# A minibinder against N-(5'-phosphoribosyl)anthranilate isomerase

The starting design, a 73-residue minibinder, laid three strands, their connecting loops and a helix against bacterial N-(5'-phosphoribosyl)anthranilate isomerase. All structures and binding outcomes described here came from computation, not experiment.

Target sequence: MRCVIKAKICGITNLEDALFAANNGAWAIGFNFYKNSPRYVSLEKAREITSQLPIHVIKVGILIDYSQDEMLDALEFLDLIQIYQLHFKLPLDKKRIILALQASSKDELPESSILQEYGFILLDAPKRQDGLLGGTGRLANWDLARELTDYKLILAGGLNNLNVDAAIKHVQPFAVDVASGVEERPGIKNPLAIKEFLMRCKNVK

Starting binder: NISEEDRFDVKLIPRGKPSDYVYAFAQNKRGNFKAMRIPLSIPEDERLAVAEARAEEYANSEEYKDFAAILDQ

Co-folded model of the target and the binder:
């Protein structure tokens, strides 16, 4: 029996890419609300996009900087929130939060009692000294990821069609996450790359 | 009938700036939520009841049931 690995297509900025991902079996799509991201999308645009999506695709928003009003506006159309900082205050249950980690080793992880409170754990590439977040093409530590599979682990960091089969085989995560690895250019997806990525997740040996 | 785990508790949250609505934030024991806008044209003493009715309607909807099943997989 083949195993299906869930896939999250992150960095969605337009309806065409969102619909294509949803209609080709994406488990989730992600919106980046950080204005300095090359994959930035406004709350208003993301609301318009999500209003036209099928119910079965999970809508995730990455919140880094926000006001209470902006957060509540986002929650009107989102299903999950992704955060990078433990001190982030949200009104929703942590079961609906993805805690994103940029750890390079076990010593950098929060305590397991903290991790257990979150619905999902995402492991991204280690943080860069220049302050850039995500989209760098760097891989997460897959050996560390294997130690996190007792959580609902989303494996991220530099995934693409050339490495996703190996990542799945090595880690066996709950889901994989891809942004730049299926793009024509930052914020614009390549449909054939998305389709191939999703097919590889559906056909895990 | 709505199970205890699916029943929403609702809170009204005022806007941080002048507006013609307040937020209602509904959340249940499963951690599912629904954020709603409640117009100020609704009398103040009716706003919570209106929000609670909308949350109950959502809890009974096929949309909620389909979504909750996806997340619990």
């Amino acid at each position: 029996m083949r195993c299906v690995i869930k896939a999250k297509i992150c960095g969605i900025t337009n309806l065409e890419d969102a619909l294509f991902a949803a209609n080709n079996g994406a488990w989730a799509i992600g919106f980046n609300f950080y204005k300095n991201s090359p994959r930035y999308v406004s709350l208003e645009k993301a609301r318009e996009i999500t209003s036209q999506l099928p119910i079965h695709v999970i809508k995730v928003g990455i919140l880094i900087d926000y006001s209470q009003d902006e957060m509540l506006d986002a929650l009107e159309f989102l299903d999950l929130i992704q955060i990078y900082q433990l001190h982030f205050k949200l009104p929703l249950d942590k079961k609906r939060i993805i805690l994103a980690l940029q750890a390079s080793s076990k010593d950098e992880l929060p305590e397991s009692s903290i991790l257990q409170e979150y619905g999902f754990i995402l492991l991204d590439a280690p943080k860069r000294q220049d302050g850039l977040l995500g989209g760098t093409g760097r891989l997460a530590n897959w050996d560390l990821a294997r130690e996190l599979t007792d959580y609902k682990l989303i494996l991220a960091g530099g995934l693409n069609n050339l490495n996703v089969d190996a990542a799945i085989k090595h880690v066996q995560p709950f889901a994989v996450d891809v942004a730049s690895g299926v793009e024509e250019r930052p914020g614009i997806k390549n449909p054939l790359a998305i389709k191939e990525f999703l097919m590889r997740c559906k056909n895990v040996k | 009938n709505i199970s205890e785990e699916d029943r929403f508790d609702v809170k009204l949250i005022p806007r941080g700036k002048p507006s013609d609505y307040v937020y209602a934030f509904a959340q249940n024991k499963r951690g599912n939520f629904k954020a709603m806008r409640i117009p100020l044209s609704i009398p103040e003493d009716e706003r919570l009841a209106v929000a609670e009715a909308r949350a109950e309607e959502y809890a009974n909807s096929e949309e909620y049931k389909d979504f909750a099943a996806i997340l619990d997989q």

At the centre, binder Ile13, Phe25, Phe33 and Ala35 covered a nonpolar patch formed by target Leu72, Leu75, Pro91 and Leu92. To one side, binder Arg15, Tyr23 and Arg37 faced an acidic ridge of target Asp69, Asp73 and Glu76. To the other, the binder's second helix rested on target Ile55, His56, Ile58 and Asp79. Each candidate was made from, and compared with, the best design so far, called the template.

## The acidic ridge and its surroundings

The first candidate changed Tyr23 to Ser, Lys29 to Tyr and Arg37 to Ala. The template remained by far the better predicted binder. In the template, Tyr23 hydrogen-bonded to target Asp69 and Asp73, and Arg37 formed salt bridges with Asp73 and Glu76. Shortening both plausibly released the ridge, although the candidate could not be placed reliably enough to tell.

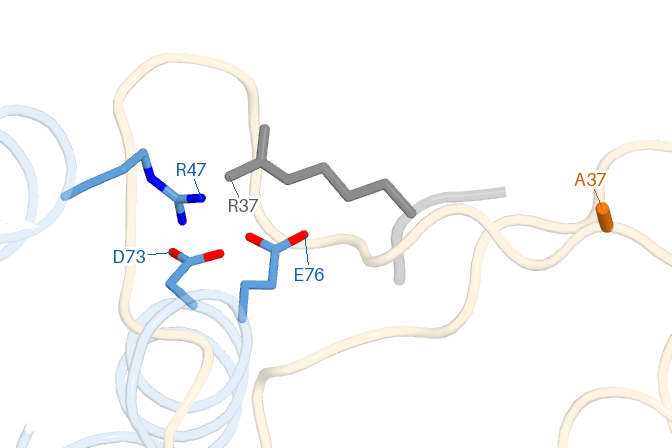
Arg37 to Ala, overlaid on the template's pose beside target Arg47, Asp73 and Glu76, with the old side chain gray, the new one orange and target residues blue. The close-ups each come from a single predicted structure, whose polar contacts are dashed; the description keeps to bonds found in a majority of the models.

When the binder took on Gly16 to Asp, Gly31 to Asn and Arg37 to Gln, its predicted engagement was impaired. Gln37 hydrogen-bonded to target Glu76 but, being neutral, could not replace the salt bridges. Asp16 brought a like charge near target Asp69, while Asn31 gained contact with target Asp93, Lys95 and Arg96. The missing positive charge was a likely cause, though it was not tested alone.

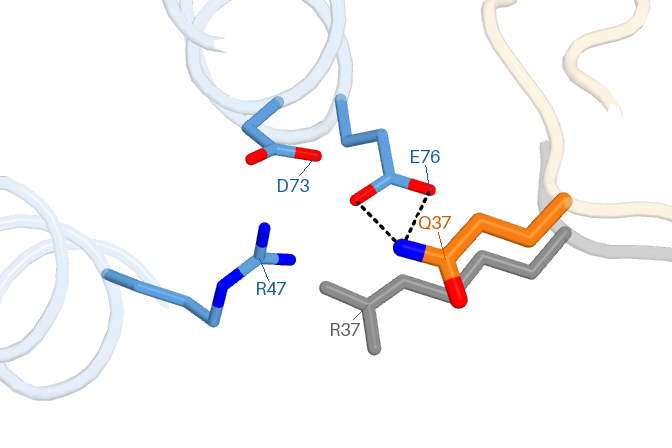
Arg37 to Gln, with target Arg47, Asp73 and Glu76.

The complex bearing Pro14 to Ser, Asn32 to Ile and Ile70 to Val was modelled as looser than the template's. Ile32 could not keep asparagine's hydrogen bond to target Arg96, and binder Tyr23 and Lys29 also lost hydrogen bonds. Position 14 had hardly engaged the target, and Val70 still met target His56 and Ile58, so the polar losses offered the readiest explanation.

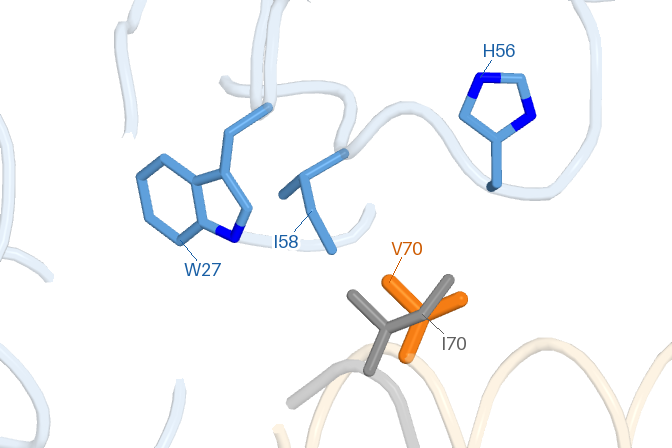
Ile70 to Val, with target Trp27, His56 and Ile58.

## The central patch and flanking helix

For Arg15 to Tyr, Phe25 to Ile and Gly31 to Trp, predicted binding was sharply down. No dependable pose emerged. The changes removed the charge paired with target Asp69, took an aromatic ring off the central patch and put a bulky indole where glycine had lain near target Asp93 and Arg96. Any of these could have contributed.

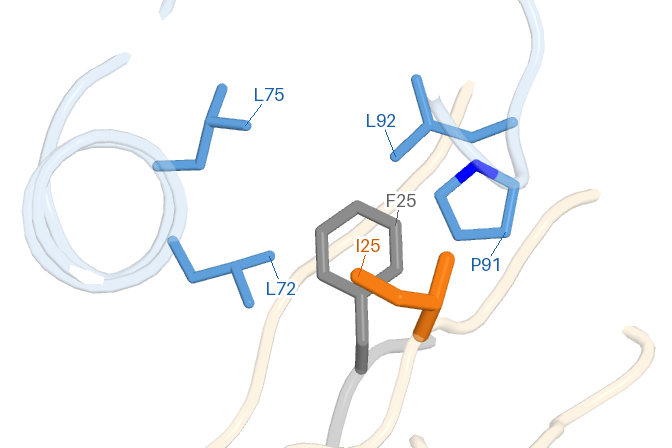
Phe25 to Ile, with target Leu72, Leu75, Pro91 and Leu92.

Bearing Arg37 to Met, Glu63 to Gln and Phe67 to Glu, the binder was predicted to bind much less strongly. It adopted a different pose, with Met37 against target Thr50, Ser51 and Phe77, Gln63 by target Trp27 and His56, and Glu67 by target Lys6 and Phe174. The old pose would have lacked the Arg37 salt bridges and set Glu67 against acidic target Asp79, which may explain the move.

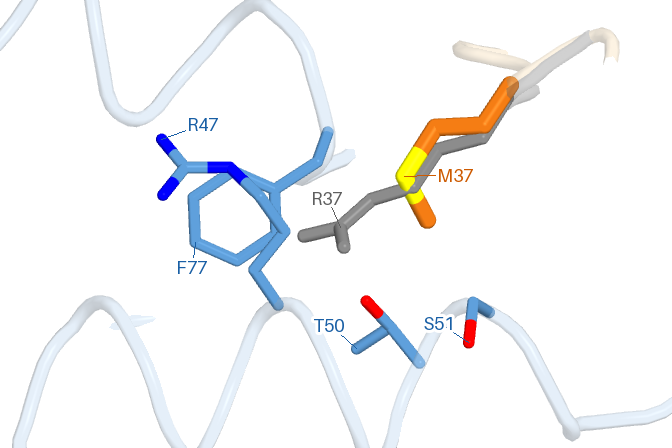
Arg37 to Met, with the template overlaid on the candidate's pose near target Arg47, Thr50, Ser51 and Phe77.

Changing Gln27 to Met and Leu71 to Val left the template far ahead in predicted binding. Met27 still touched target Leu92 but lacked glutamine's hydrogen bonds to the backbone of Pro91 and Asp93. The shorter Val71 left target Ile58 and Arg96 for Lys95 and Lys152. Binder Ile13, Lys29 and Arg30 lost contacts too, suggesting a disturbance across the interface.

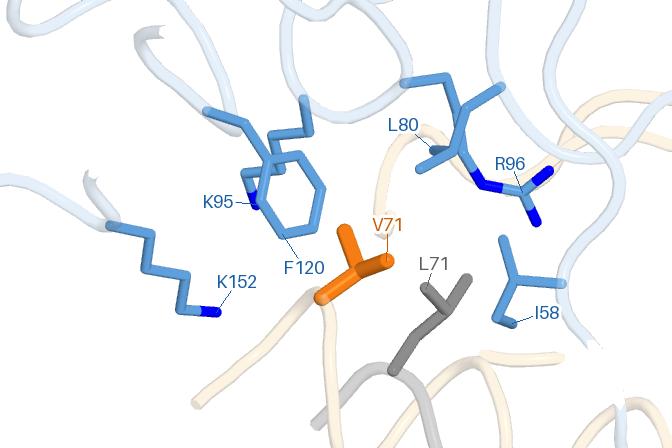
Leu71 to Val, with target Ile58, Leu80, Lys95, Arg96, Phe120 and Lys152.

With Phe25 to Met and Arg37 to Pro, computed engagement weakened. Met25 reached target Leu75 but no longer Pro91 or Leu92, which the ring had also spanned. Pro37 touched target Glu76 without any salt bridge, and proline generally suits strands poorly. Both changes may have carried a cost.

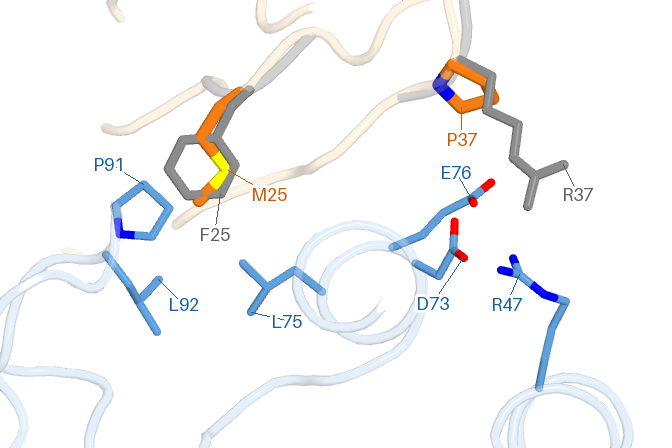
Phe25 to Met and Arg37 to Pro, with target Arg47, Asp73, Leu75, Glu76, Pro91 and Leu92.

## The edges of the interface

The complex carrying Gly16 to Glu and Asp66 to Val was predicted to be tighter, and this candidate replaced the starting design as template. Asp66 had made no lasting contact, whereas Val66 settled on target Ile55, a natural nonpolar partner. Glu16 kept the backbone hydrogen bond to target Asp69 and added packing against Gln68 and Asp69, while binder Lys17 gained its own backbone bond to Asp69. These gains apparently outweighed the closeness of like charges.

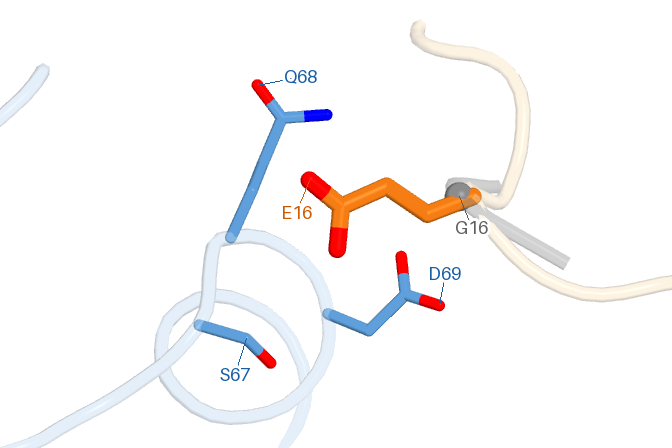
Gly16 to Glu, with target Ser67, Gln68 and Asp69.

A candidate with Tyr23 to Thr and Asn32 to His outperformed the template in predicted binding, and both changes were carried forward. Thr23 gave up tyrosine's hydrogen bonds but stayed on target Leu72. Binder Arg15 gained a salt bridge to target Asp73, perhaps because the smaller side chain left it room. His32 retained the hydrogen bond to target Arg96 and also leaned against it.

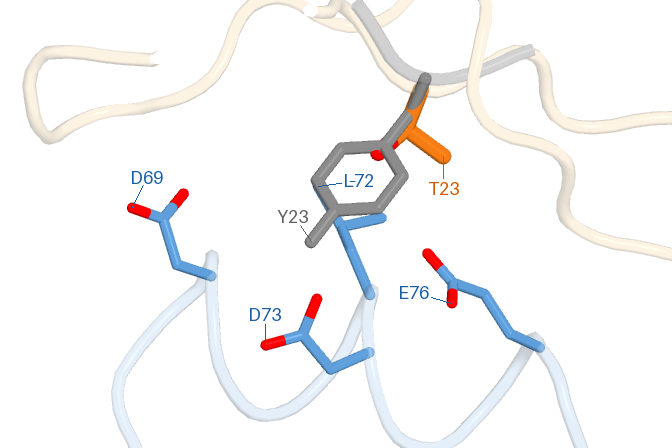
Tyr23 to Thr, with target Asp69, Leu72, Asp73 and Glu76.

Taking on Lys11 to Ala and Arg37 to His impaired the binder's expected engagement. Lys11 had only grazed target Pro91. His37 hydrogen-bonded to target Glu76, but histidine is shorter than arginine and mostly neutral, and the salt bridges disappeared. That seemed the likelier source of the decline.

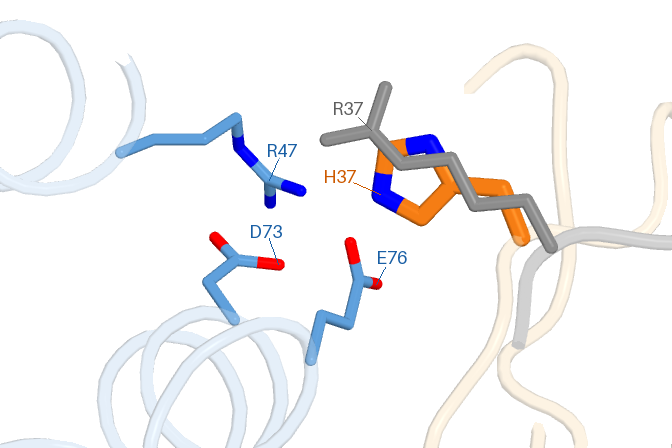
Arg37 to His, with target Arg47, Asp73 and Glu76.

Lys11 to Val with Arg37 to Val gave a complex computed to be looser. Val11 found no steady partner, and Val37 scarcely reached target Glu76. Every candidate that replaced Arg37 had fallen behind, which pointed to a need for its length and charge, although other changes always accompanied its loss.

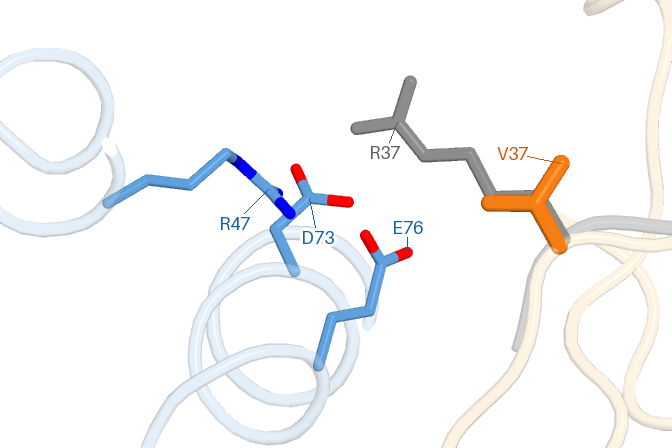
Arg37 to Val, with target Arg47, Asp73 and Glu76.

## Around target Asp79, Arg96 and Asp69

For Tyr21 to Phe, Phe33 to Tyr and Phe67 to Lys, predicted binding was up, and the candidate became the template. Tyr33 preserved the ring's contacts with target Leu75, Asp79, Leu92 and Arg96 and added a hydrogen bond to the backbone of Leu78. Lys67 lay against target Asp79 as phenylalanine had, but also formed a salt bridge with it, despite nearby target Lys59. Phe21 remained peripheral, and binder Gln73 gained a backbone bond to target Lys152. The improvement probably came from adding polar bonds while keeping the packing.

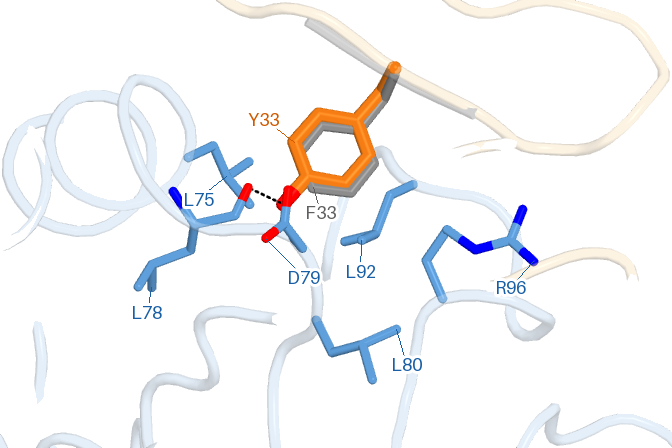
Phe33 to Tyr, with target Leu75, Leu78, Asp79, Leu80, Leu92 and Arg96.

Carrying Gly31 to Trp and Lys67 to Tyr, the binder was expected to bind far less strongly. Its position on the target was uncertain. Tyrosine could not supply the salt bridge to target Asp79, and tryptophan may have crowded the site where Gly31 made a backbone bond to target Arg96. Neither Trp31 candidate had a reliable pose, though neither isolated that change.

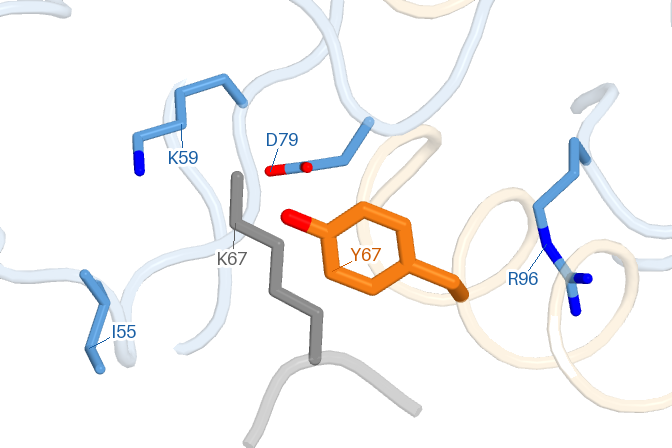
Lys67 to Tyr, overlaid on the template's pose beside target Ile55, Lys59, Asp79 and Arg96.

Against Arg15 to Glu and Lys34 to Asn, the template stayed much the better predicted binder. Arg15 had bridged target Asp69 and Asp73, and Glu15 now confronted both with their own charge. Since Lys34 had merely brushed target Glu76, the charge reversal was the probable cause.

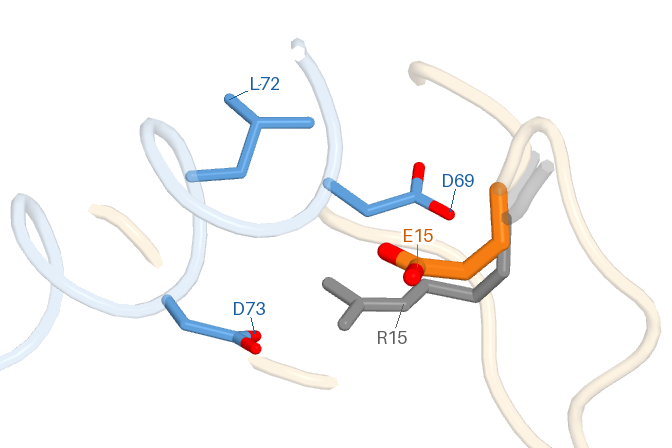
Arg15 to Glu, with target Asp69, Leu72 and Asp73.

## The loops and the end of the helix

When the binder took on Gln27 to Leu and Leu71 to Phe, its predicted engagement was essentially preserved, and the template was kept. Leu27 lost the hydrogen bonds to target Pro91 and Asp93. Phe71 maintained contact with target Ile58, Leu80 and Arg96 and reached Asp79 as well. Either the effects offset each other or both were small.

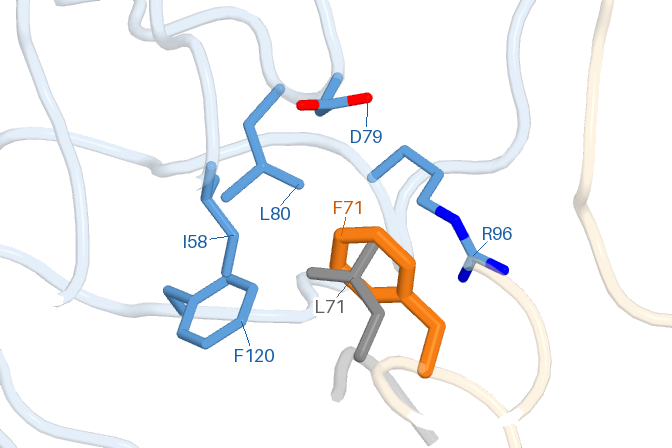
Leu71 to Phe, with target Ile58, Asp79, Leu80, Arg96 and Phe120.

The complex bearing Glu16 to Lys and Ile70 to Leu was modelled as about equally tight, so neither change was retained. Leu70 covered target His56 and Ile58 as isoleucine had. Lys16 removed the like charge beside target Asp69 and kept the packing and backbone bond, suggesting that charge mattered little at this position.

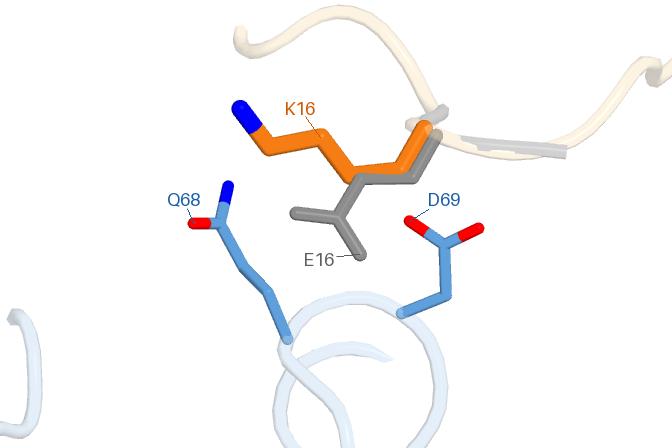
Glu16 to Lys, with target Gln68 and Asp69.

For Gln27 to Phe and Arg30 to Gln, predicted binding was flat, and the template stood. Gln30 kept the bond to target Arg96, which ran through the backbone. Phe27 lost glutamine's contacts with target Pro91, Leu92 and Asp93, and the contacts did not explain why this cost so little. Such tolerance made Val71 the stronger suspect in the earlier Met27 and Val71 candidate.

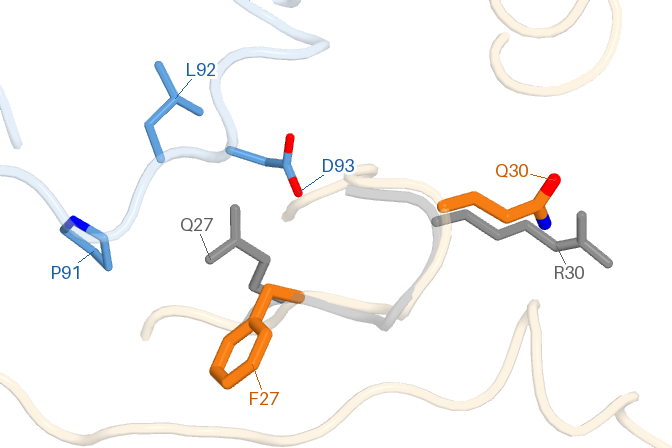
Gln27 to Phe and Arg30 to Gln, with target Pro91, Leu92 and Asp93.

Bearing Glu16 to Tyr and His32 to Tyr, the binder had roughly unchanged predicted strength and did not displace the template. Tyr16 kept the contact with target Gln68 and the backbone bond to Asp69. Tyr32 rested on target Arg96, which His32 by then hardly touched, but binder Leu71 lost its contact with that arginine, possibly an even trade.

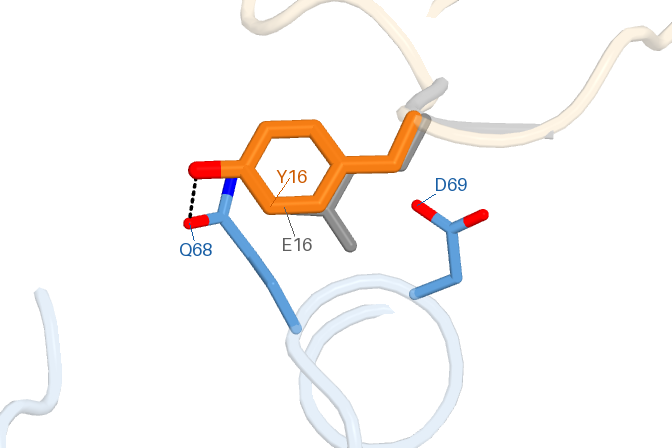
Glu16 to Tyr, with target Gln68 and Asp69.

## The interface as a whole

The best design combined Gly16 to Glu, Tyr21 to Phe, Tyr23 to Thr, Asn32 to His, Phe33 to Tyr, Asp66 to Val and Phe67 to Lys. Its interface was modelled with confidence, and its predicted binding was far better than the starting design's.

Final binder: NISEEDRFDVKLIPREKPSDFVTAFAQNKRGHYKAMRIPLSIPEDERLAVAEARAEEYANSEEYKVKAAILDQ

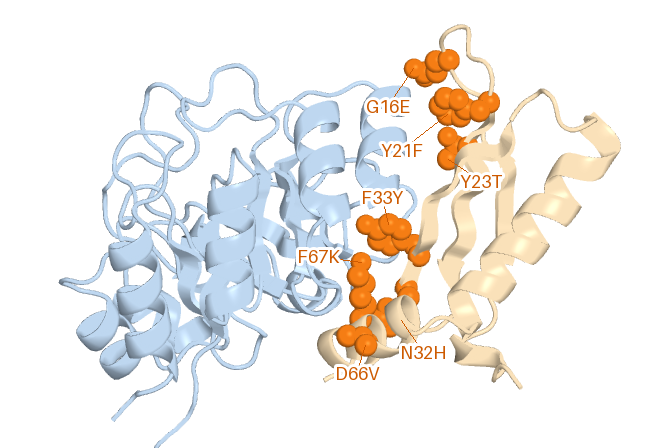
The final complex, with the target pale blue, the binder pale orange and side chains that differ from the start shown as orange spheres.

Because changes came in groups, the preferences of single positions remained inferences. The predictions favored positive binder side chains opposite the target's acids: Arg15 at Asp69 and Asp73, Arg37 at Asp73 and Glu76, and Lys67 at Asp79. Over the central patch they favored aromatic Phe25 and Tyr33, with compact Thr23 alongside. Along the binder's helix they favored nonpolar residues, namely valine at 66, isoleucine or leucine at 70, and leucine or phenylalanine at 71.

Binder positions 16, 27 and 30 tolerated variety. The changes to avoid, by these predictions, were replacing Arg15 or Arg37, putting an acid at 15 or 67, introducing tryptophan at 31, removing the ring at 25 and shortening the side chain at 71.